The target is the cellobiose-specific IIB component of the PTS system, from the Terrabacteria group.

Target sequence: MKLLLACAAGMSTSILVKKINDAALDEGIEIAVQAVPVTEALEIGNAWDVVLLGPQVAFKLKQFQETLNVPVAVIPSMDYARGDGEAVLEFAHEMYNDSK

Starting nanobody, numbered sequentially along the chain: QVQLQESGGGLVMTGGSLRLSCAVSGRIDDSYPMAWFRQAPGKEREFVSGMRLGSGRTYSADSVKDRFTISRDKTKNTVYLQMNSLKPEDTAVYYCAALSRRLGGDFLVPEYMAYWGQGTQVTVSS

This is the structural model for those sequences.
Amino acid sequence: MKLLLACAAGMSTSILVKKINDAALDEGIEIAVQAVPVTEALEIGNAWDVVLLGPQVAFKLKQFQETLNVPVAVIPSMDYARGDGEAVLEFAHEMYNDSK
Amino acid sequence: QVQLQESGGGLVMTGGSLRLSCAVSGRIDDSYPMAWFRQAPGKEREFVSGMRLGSGRTYSADSVKDRFTISRDKTKNTVYLQMNSLKPEDTAVYYCAALSRRLGGDFLVPEYMAYWGQGTQVTVSS
């Protein structure tokens, strides 16, 4: 699964990417995860399987869903604040599997 | 369409317990997040507890996390909120809500909910 995170600039997104990769490794799941600024995510999002927006850019959700052809959702604010890589990975898989 | 109906509200003394039920009618997938919100008089609707139906992962506001438990009965298509150790500050109208699969918003935020129940009053007396 190819997972794209769309965030406002910040170090917390990089930490979350690491925690998602750690959770995938622990579960034996292959994943490609990258975080980019929201403007870039809108441009490249169709090359990915799932696009997740950080809570700080949640207001872009409708624009992304109307522009992109892949599942788009907002990371639950509690999972983002806690840096819960397992919860975010699980959410991304739910989005991906429902699109099939 | 999804329709939600709450029940189980009422008057209870401080320290008491109630179990709220949210009966779901219509098609709902395991990927639909569901949540309980509450609104006290003169206040904004606030998140209480939520659940992603597929994984069973649960979320609770810090003020209730040791006292309230969200759960689901798949066979009855019903979501519950078990409320223990109730306090007067828990007095509110409690609403059941669900995300639309297509919206994908933050289900801890009331503005993203696609479906709402009509609410059930919970009153906790001193």
């Amino acid at each position: 699964m190819k997972l794209l995170l769309a965030c406002a600039a910040g170090m917390s997104t990089s930490i979350l990417v690491k925690k998602i990769n750690d959770a995938a490794l622990d579960e034996g799941i292959e994943i490609a995860v990258q975080a980019v600024p929201v403007t870039e995510a809108l441009e490249i999002g169709n090359a990915w399987d799932v696009v997740l927006l950080g809570p700080q850019v949640a207001f872009k959700l409708k624009q992304f869903q109307e522009t992109l052809n892949v599942p788009v959702a907002v990371i639950p604010s509690m999972d983002y604040a806690r840096g819960d890589g397992e919860a975010v990975l699980e959410f991304a898989h739910e989005m991906y599997n429902d699109s099939k | 369409q999804v329709q939600l109906q709450e029940s189980g509200g009422g008057l209870v003394m401080t320290g008491g317990s109630l179990r709220l039920s949210c009966a779901v009618s219509g098609r709902i997938d395991d990927s639909y997040p569901m949540a309980w919100f509450r609104q006290a008089p003169g206040k904004e609707r606030e998140f209480v507890s939520g659940m992603r139906l597929g994984s069973g992962r649960t979320y609770s506001a810090d003020s209730v996390k040791d006292r309230f438990t969200i759960s689901r009965d798949k066979t009855k298509n019903t979501v519950y909120l078990q409320m223990n150790s109730l306090k007067p500050e828990d007095t509110a109208v409690y609403y059941c809500a669900a995300l639309s699969r297509r919206l994908g918003g933050d289900f801890l935020v009331p503005e993203y909910m696609a479906y709402w129940g009509q609410g059930t009053q919970v009153t906790v007396s001193s």

Every structure and binding outcome described here is computed, and nothing has been measured.

## Step 1: Positions 107 and 108

Phe107Trp and Leu108Trp, both in the nanobody's CDR3, together come out far behind the starting design in the prediction. Phe107 originally rests against the target's Pro76, and Leu108 against its Met78. The variant cannot be placed reliably, so there are no new contacts to read. Two indole rings may be too bulky for this patch. The starting design remains the incumbent, the best so far.

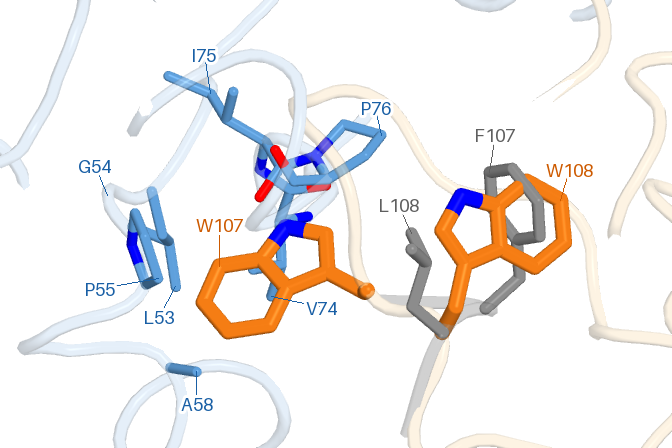
Phe107Trp and Leu108Trp laid onto the earlier pose near Val74, Ile75 and Pro76, with old side chains gray, new ones orange and target residues blue. Here and below, any dashes link polar atoms that lie close in one sampled model; the text follows the consensus of the predictions, so the two can differ.

## Step 2: Position 103

Leu103Val, in CDR3, comes out behind in the prediction and is dropped. Leu103 hydrogen-bonds through its backbone to the target's Gln65, whereas the valine variant has no dependable pose. Valine branches right next to the main chain, which might disfavor the conformation this loop needs.

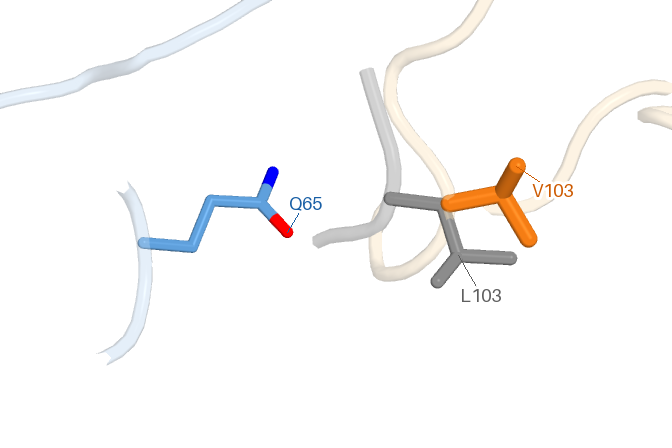
Leu103Val with the target's Gln65.

## Step 3: Positions 103 and 114

The prediction puts Leu103Phe with Ala114Asp ahead, and this CDR3 pair becomes the incumbent. Residue 103 gives up its bond to Gln65 and lays its ring against Phe91, Glu94, Met95 and Asp98 on a target helix. Residue 114 makes no consistent contact in either form.

The nanobody's Arg102 gains a salt bridge to Asp98, and its Tyr112 settles against Ala58. Its Ser31 lets go of Asp98, and its Ser55 loosens from Glu90 and Glu94. Covering the nonpolar Phe91 and Met95 plausibly helps, though this step cannot apportion the credit.

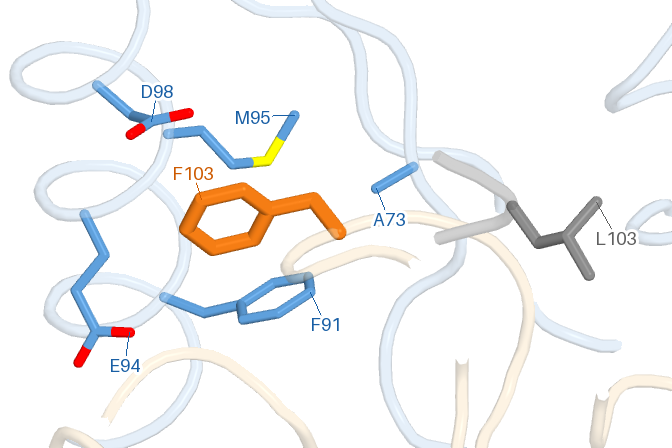
Leu103Phe, with the old binder laid onto the new pose, beside the target's Phe91, Glu94, Met95 and Asp98.

## Step 4: Positions 108 and 112

Combining Leu108Phe and Tyr112Gln in CDR3 leaves the design behind in the prediction, and neither is kept. Phenylalanine touches the target's Pro76 and Met78, as the incumbent's leucine does. Glutamine loses the tyrosine's packing and hydrogen bond at the target's Ala58. The nanobody's Asp106 and Phe107 also lift off Pro76, and its Arg101 loses a hydrogen bond to Gln65. The larger residue at 108 may be displacing its neighbors.

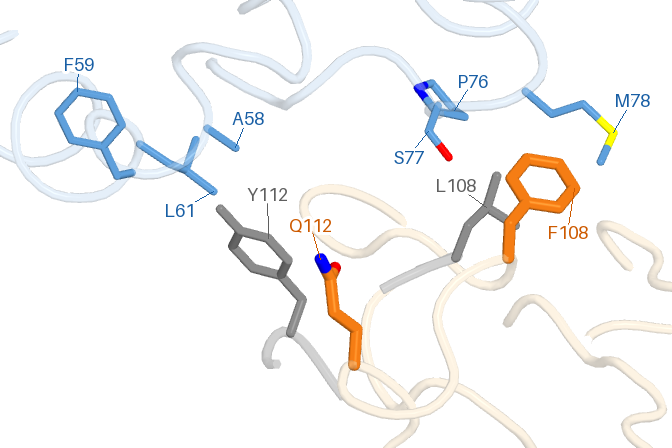
Leu108Phe and Tyr112Gln with target residues including Ala58, Pro76 and Met78.

## Step 5: Position 112

Tyr112Asn alone comes out ahead in the prediction and is carried forward. Like glutamine, asparagine forms no lasting contact with the target, so the tyrosine's interactions with Ala58 disappear. The nanobody's Leu108 also slips off Pro76. These losses do not explain the gain, but they suggest that the Ala58 contact is dispensable and was not the main problem in step 4.

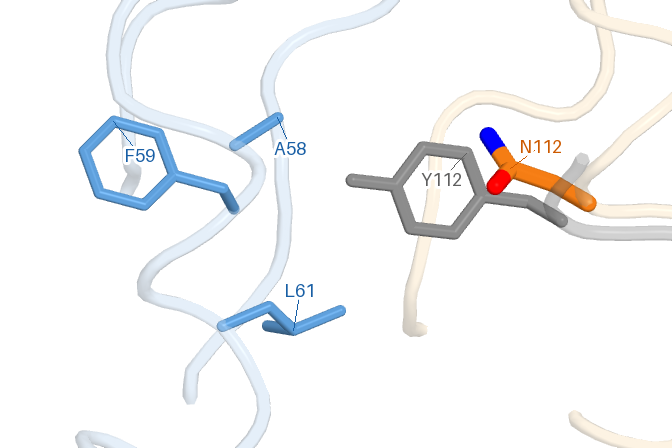
Tyr112Asn near the target's Ala58, Phe59 and Leu61.

## Step 6: Position 104

With Gly104Ile in CDR3, the design falls far behind in the prediction, so glycine stays. Gly104 makes a backbone-to-backbone hydrogen bond with Val74, on a target strand. Isoleucine loses that bond and only grazes Val74. Such pairing requires the main chains to approach closely, and a side chain branched at its first carbon probably gets in the way.

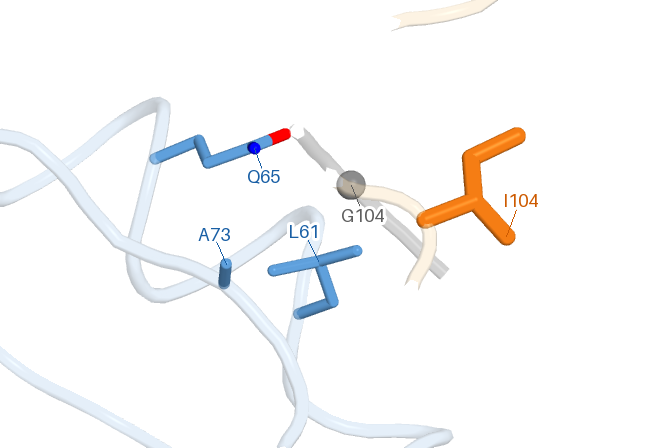
Gly104Ile with the target's Leu61, Gln65 and Ala73.

## Step 7: Position 103

Phe103Leu, restoring the original residue, comes out far behind in the prediction and is discarded. Leucine recovers the backbone bond to the target's Gln65 but leaves the helix surface that the ring covered, from Phe91 to Asp98. The nanobody's Arg101 takes over the packing and salt bridge at Asp98 from Arg102. This single substitution shows that phenylalanine is favored over leucine here, supporting a role for it in step 3.

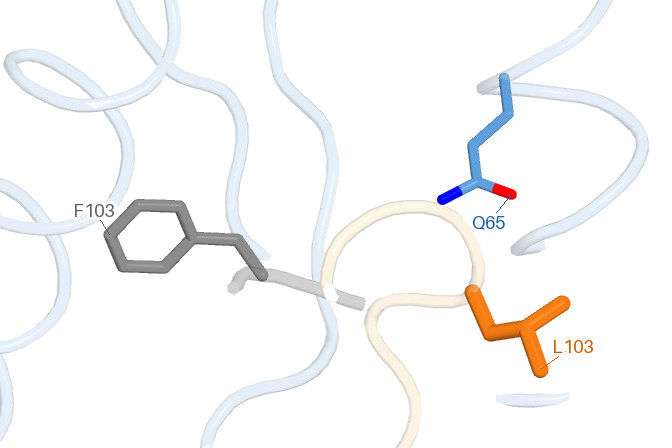
Phe103Leu beside the target's Gln65, with the old binder laid onto the new pose.

## Step 8: Positions 102 and 104

Arg102Lys and Gly104Tyr, both in CDR3, land behind the incumbent in the prediction and are not retained. Arg102 lies against the target's Asp98 and forms a salt bridge with it, while lysine merely brushes Gln65. Tyr104 preserves the backbone bond to Val74 and adds packing against the target's Ala73, Phe91 and Met95. Position 104 can therefore hold a large side chain without breaking the pairing. The cost could lie in the lost salt bridge or in accommodating the ring.

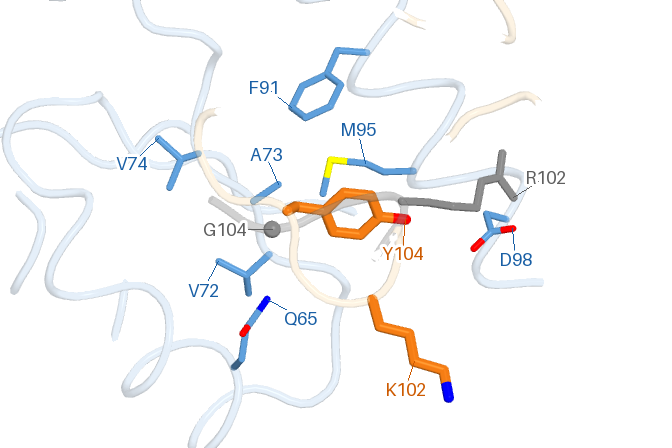
Arg102Lys and Gly104Tyr with target residues including Gln65, Val74, Phe91, Met95 and Asp98.

## Step 9: Positions 33 and 103

Pro33Asn in CDR1 and Phe103Gly in CDR3 move the design ahead in the prediction, making a new incumbent. Neither residue at 33 holds a steady target contact. Gly103 trades the ring's helix packing for the backbone bond to the target's Gln65. On the nanobody, Ser55 gains packing and a hydrogen bond at Glu90, and Arg101 comes to lie against Glu94. Meanwhile Arg102 releases Asp98, and Asp106 loses its packing against Ser77.

Leucine made the same Gln65 bond and fared poorly, so that bond alone is no explanation. Glycine's flexibility may let the loop seat better, or removing the proline may help.

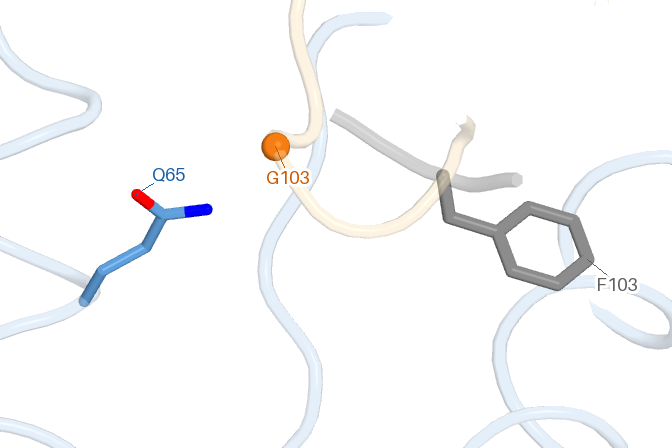
Phe103Gly beside the target's Gln65, with the old binder laid onto the new pose.

## Step 10: Position 106

Asp106Asn, in CDR3, comes out far behind in the prediction and is rejected. Asp106 sits against Pro76 in a target loop and hydrogen-bonds to both the backbone and side chain of Ser77, in the adjoining helix. With asparagine, no trustworthy pose emerges. The two residues are nearly the same size, so the likely difference is the charged carboxylate, a strong acceptor for backbone NH and hydroxyl groups.

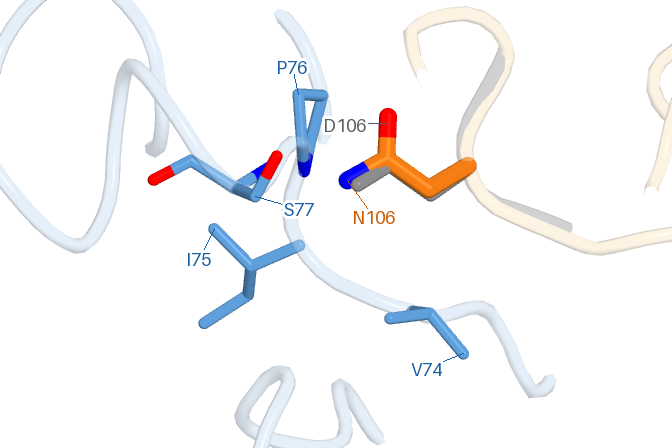
Asp106Asn laid onto the earlier pose, with the target's Val74, Ile75, Pro76 and Ser77.

## Step 11: Position 57

The prediction places Arg57Glu, in CDR2, far behind, and the incumbent stands. Arg57 forms salt bridges with the target's Asp84 and Glu90 and leans against Ala87. Glutamate instead puts negative charge close to Asp79, Asp84 and Glu90, and the nanobody's Ser55 loses its hydrogen bond to Glu90. Replacing attraction with repulsion on this acidic surface is the natural reading.

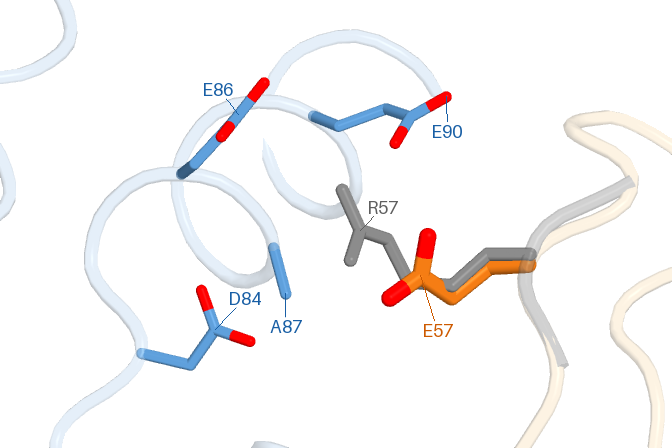
Arg57Glu with the target's Asp84, Glu86, Ala87 and Glu90.

## Step 12: Positions 101 and 108

Arg101Lys together with Leu108Ala, both in CDR3, comes out far behind in the prediction and is set aside. Arg101 lies along the target's Glu94 and Met95, with salt bridges to Glu94 and Asp98. Lysine keeps only the bridge to Asp98. Alanine, in place of a leucine nestled against the target's Pro76 and Met78, scarcely reaches Ser77 and Met78. Both positions lose packing, and either could account for the drop.

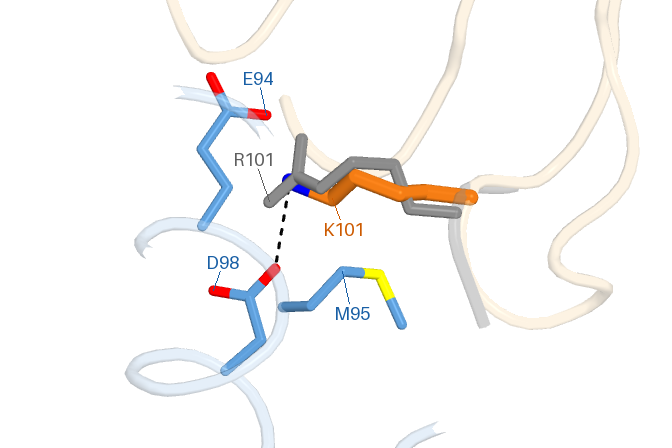
Arg101Lys with the target's Glu94, Met95 and Asp98.

## Step 13: Positions 101 and 106

Pairing Arg101Val with Asp106Glu also leaves the design far behind in the prediction, so the incumbent is unchanged. Valine loses the arginine's salt bridges and makes only glancing contact with the target's Met95, although the nanobody's Arg102 picks up a bridge to Asp98. Glutamate retains the Pro76 contact and the hydrogen bonds to Ser77, and also presses against that serine. Valine's short reach is the more visible defect, but the longer acid could carry a cost too.

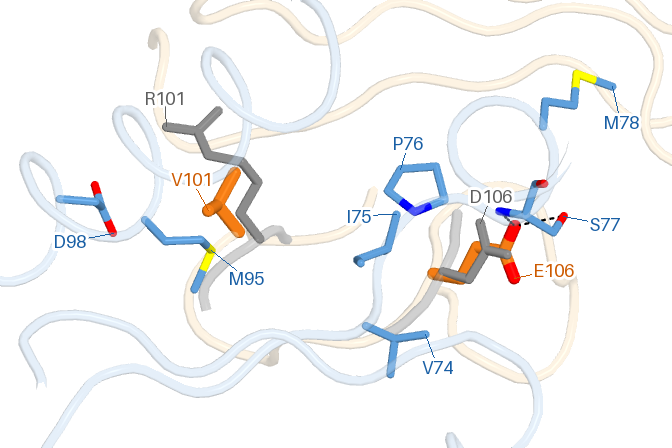
Arg101Val and Asp106Glu with target residues including Pro76, Ser77, Met95 and Asp98.

## Step 14: Positions 55 and 106

Ser55Asn in CDR2 and Asp106Ser in CDR3 come out far behind in the prediction, and both are dropped. In the incumbent, Ser55 hydrogen-bonds to the target's Glu90 and Glu94, while Asp106 holds Ser77. The variant's placement is too uncertain to assign contacts. Given step 10, losing the carboxylate could be sufficient, which leaves the effect of Asn55 unresolved.

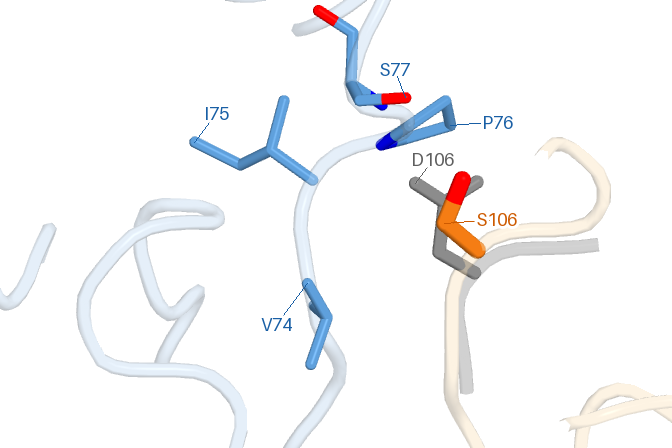
Asp106Ser laid onto the earlier pose, with the target's Val74, Ile75, Pro76 and Ser77.

## Step 15: Position 101

Arg101Leu comes out ahead in the prediction and becomes the incumbent. Leucine gives up the salt bridges to the target's Glu94 and Asp98 but fits against Glu94, Met95 and Asp98. The nanobody's Arg102 gains a backbone hydrogen bond to Gln65, and its Asp106 packs against Ser77 again. Position 101 thus needs no positive charge, despite its acidic neighbors. Leucine probably succeeds by covering methionine and the aliphatic parts of the acids, a surface that lysine and valine largely missed.

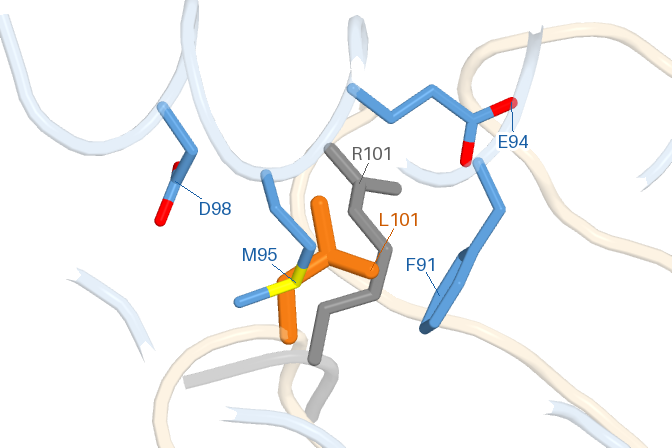
Arg101Leu with the target's Phe91, Glu94, Met95 and Asp98.

## Step 16: Position 107

On its own, Phe107Trp falls behind in the prediction and is not kept. Phenylalanine now only skims the target's Pro76, and tryptophan does no more. Over in CDR2, the nanobody's Arg52 loses its salt bridge to Asp79. The larger ring adds no useful contact and may shift the binder slightly.

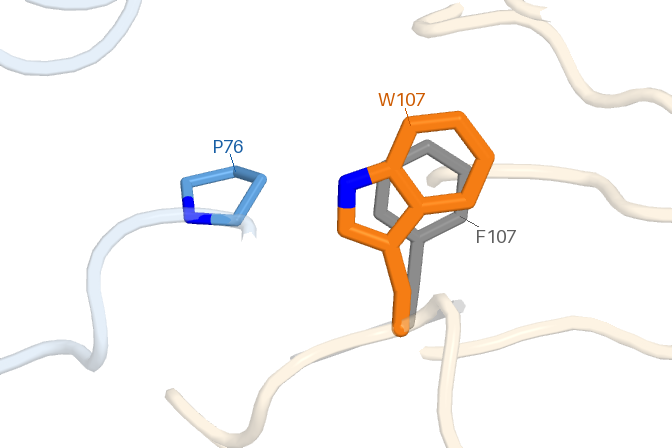
Phe107Trp beside the target's Pro76.

## Step 17: Positions 33 and 59

Asn33Gln in CDR1 with Tyr59Asn in CDR2 comes out far behind in the prediction, and the incumbent holds. Residue 33 has only marginal contact with the target's Phe91 either way. Tyr59 lies against the target's Met78 and Asp79 and hydrogen-bonds to Asp79. Asparagine keeps Met78 but leaves Asp79, bonding to Arg82 instead, while the nanobody's Leu101 gains contact with Phe91. Losing the tyrosine's hold on Asp79 is the likelier cause, though it is not isolated.

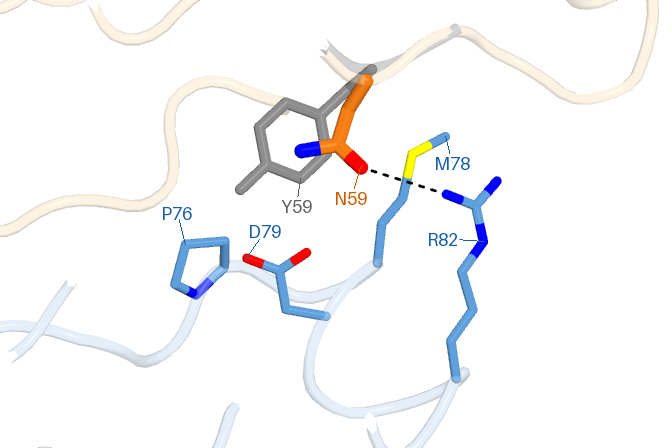
Tyr59Asn with the target's Pro76, Met78, Asp79 and Arg82.

## The resulting design

The best design is the one from step 15, which comes out far ahead of the start in the prediction and has a confidently modelled interface. It carries Pro33Asn, Arg101Leu, Leu103Gly, Tyr112Asn and Ala114Asp.

Final sequence: QVQLQESGGGLVMTGGSLRLSCAVSGRIDDSYNMAWFRQAPGKEREFVSGMRLGSGRTYSADSVKDRFTISRDKTKNTVYLQMNSLKPEDTAVYYCAALSLRGGGDFLVPENMDYWGQGTQVTVSS

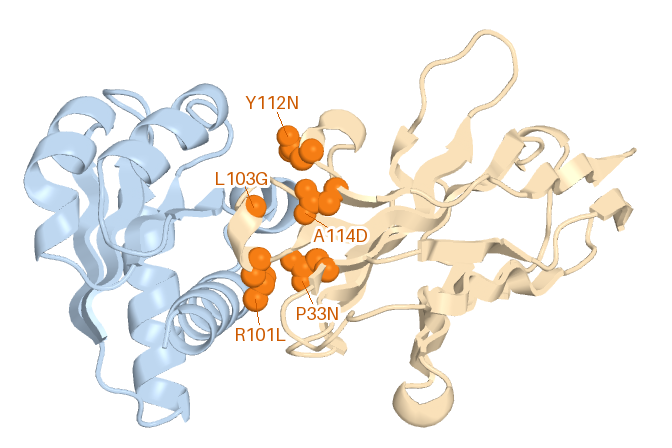
The final complex, with the target pale blue, the binder pale orange and side chains that differ from the start as orange spheres.

## What this target wants from a binder

The predictions favor positive charge facing the target's acidic patch. In CDR2, Arg57 pairs with Asp84 and Glu90, and Arg52 with Asp79, Glu90 and Glu94. Ser55 and Tyr59 add hydrogen bonds to these acids. From the framework, Asp62 meets the target's Arg82 and Phe47 touches its Met78. Of these binder positions, only 57 is tested alone.

In CDR3, they favor leucine at 101 against the target's helix around Met95, with Arg102 reaching Asp98. Glycines at 103 and 104 present their backbones to Gln65 and Val74, although phenylalanine at 103 also beats leucine by packing against the helix. Aspartate at 106 holds Ser77, and a medium-sized hydrophobic residue at 108 covers Met78. Position 112 needs no aromatic contact.

The predictions disfavor an acid at 57, a neutral residue at 106, valine at 103, isoleucine at 104 and tryptophan at 107. Shortening Tyr59 or resizing Leu108 also looks unpromising, though that evidence comes only from paired substitutions.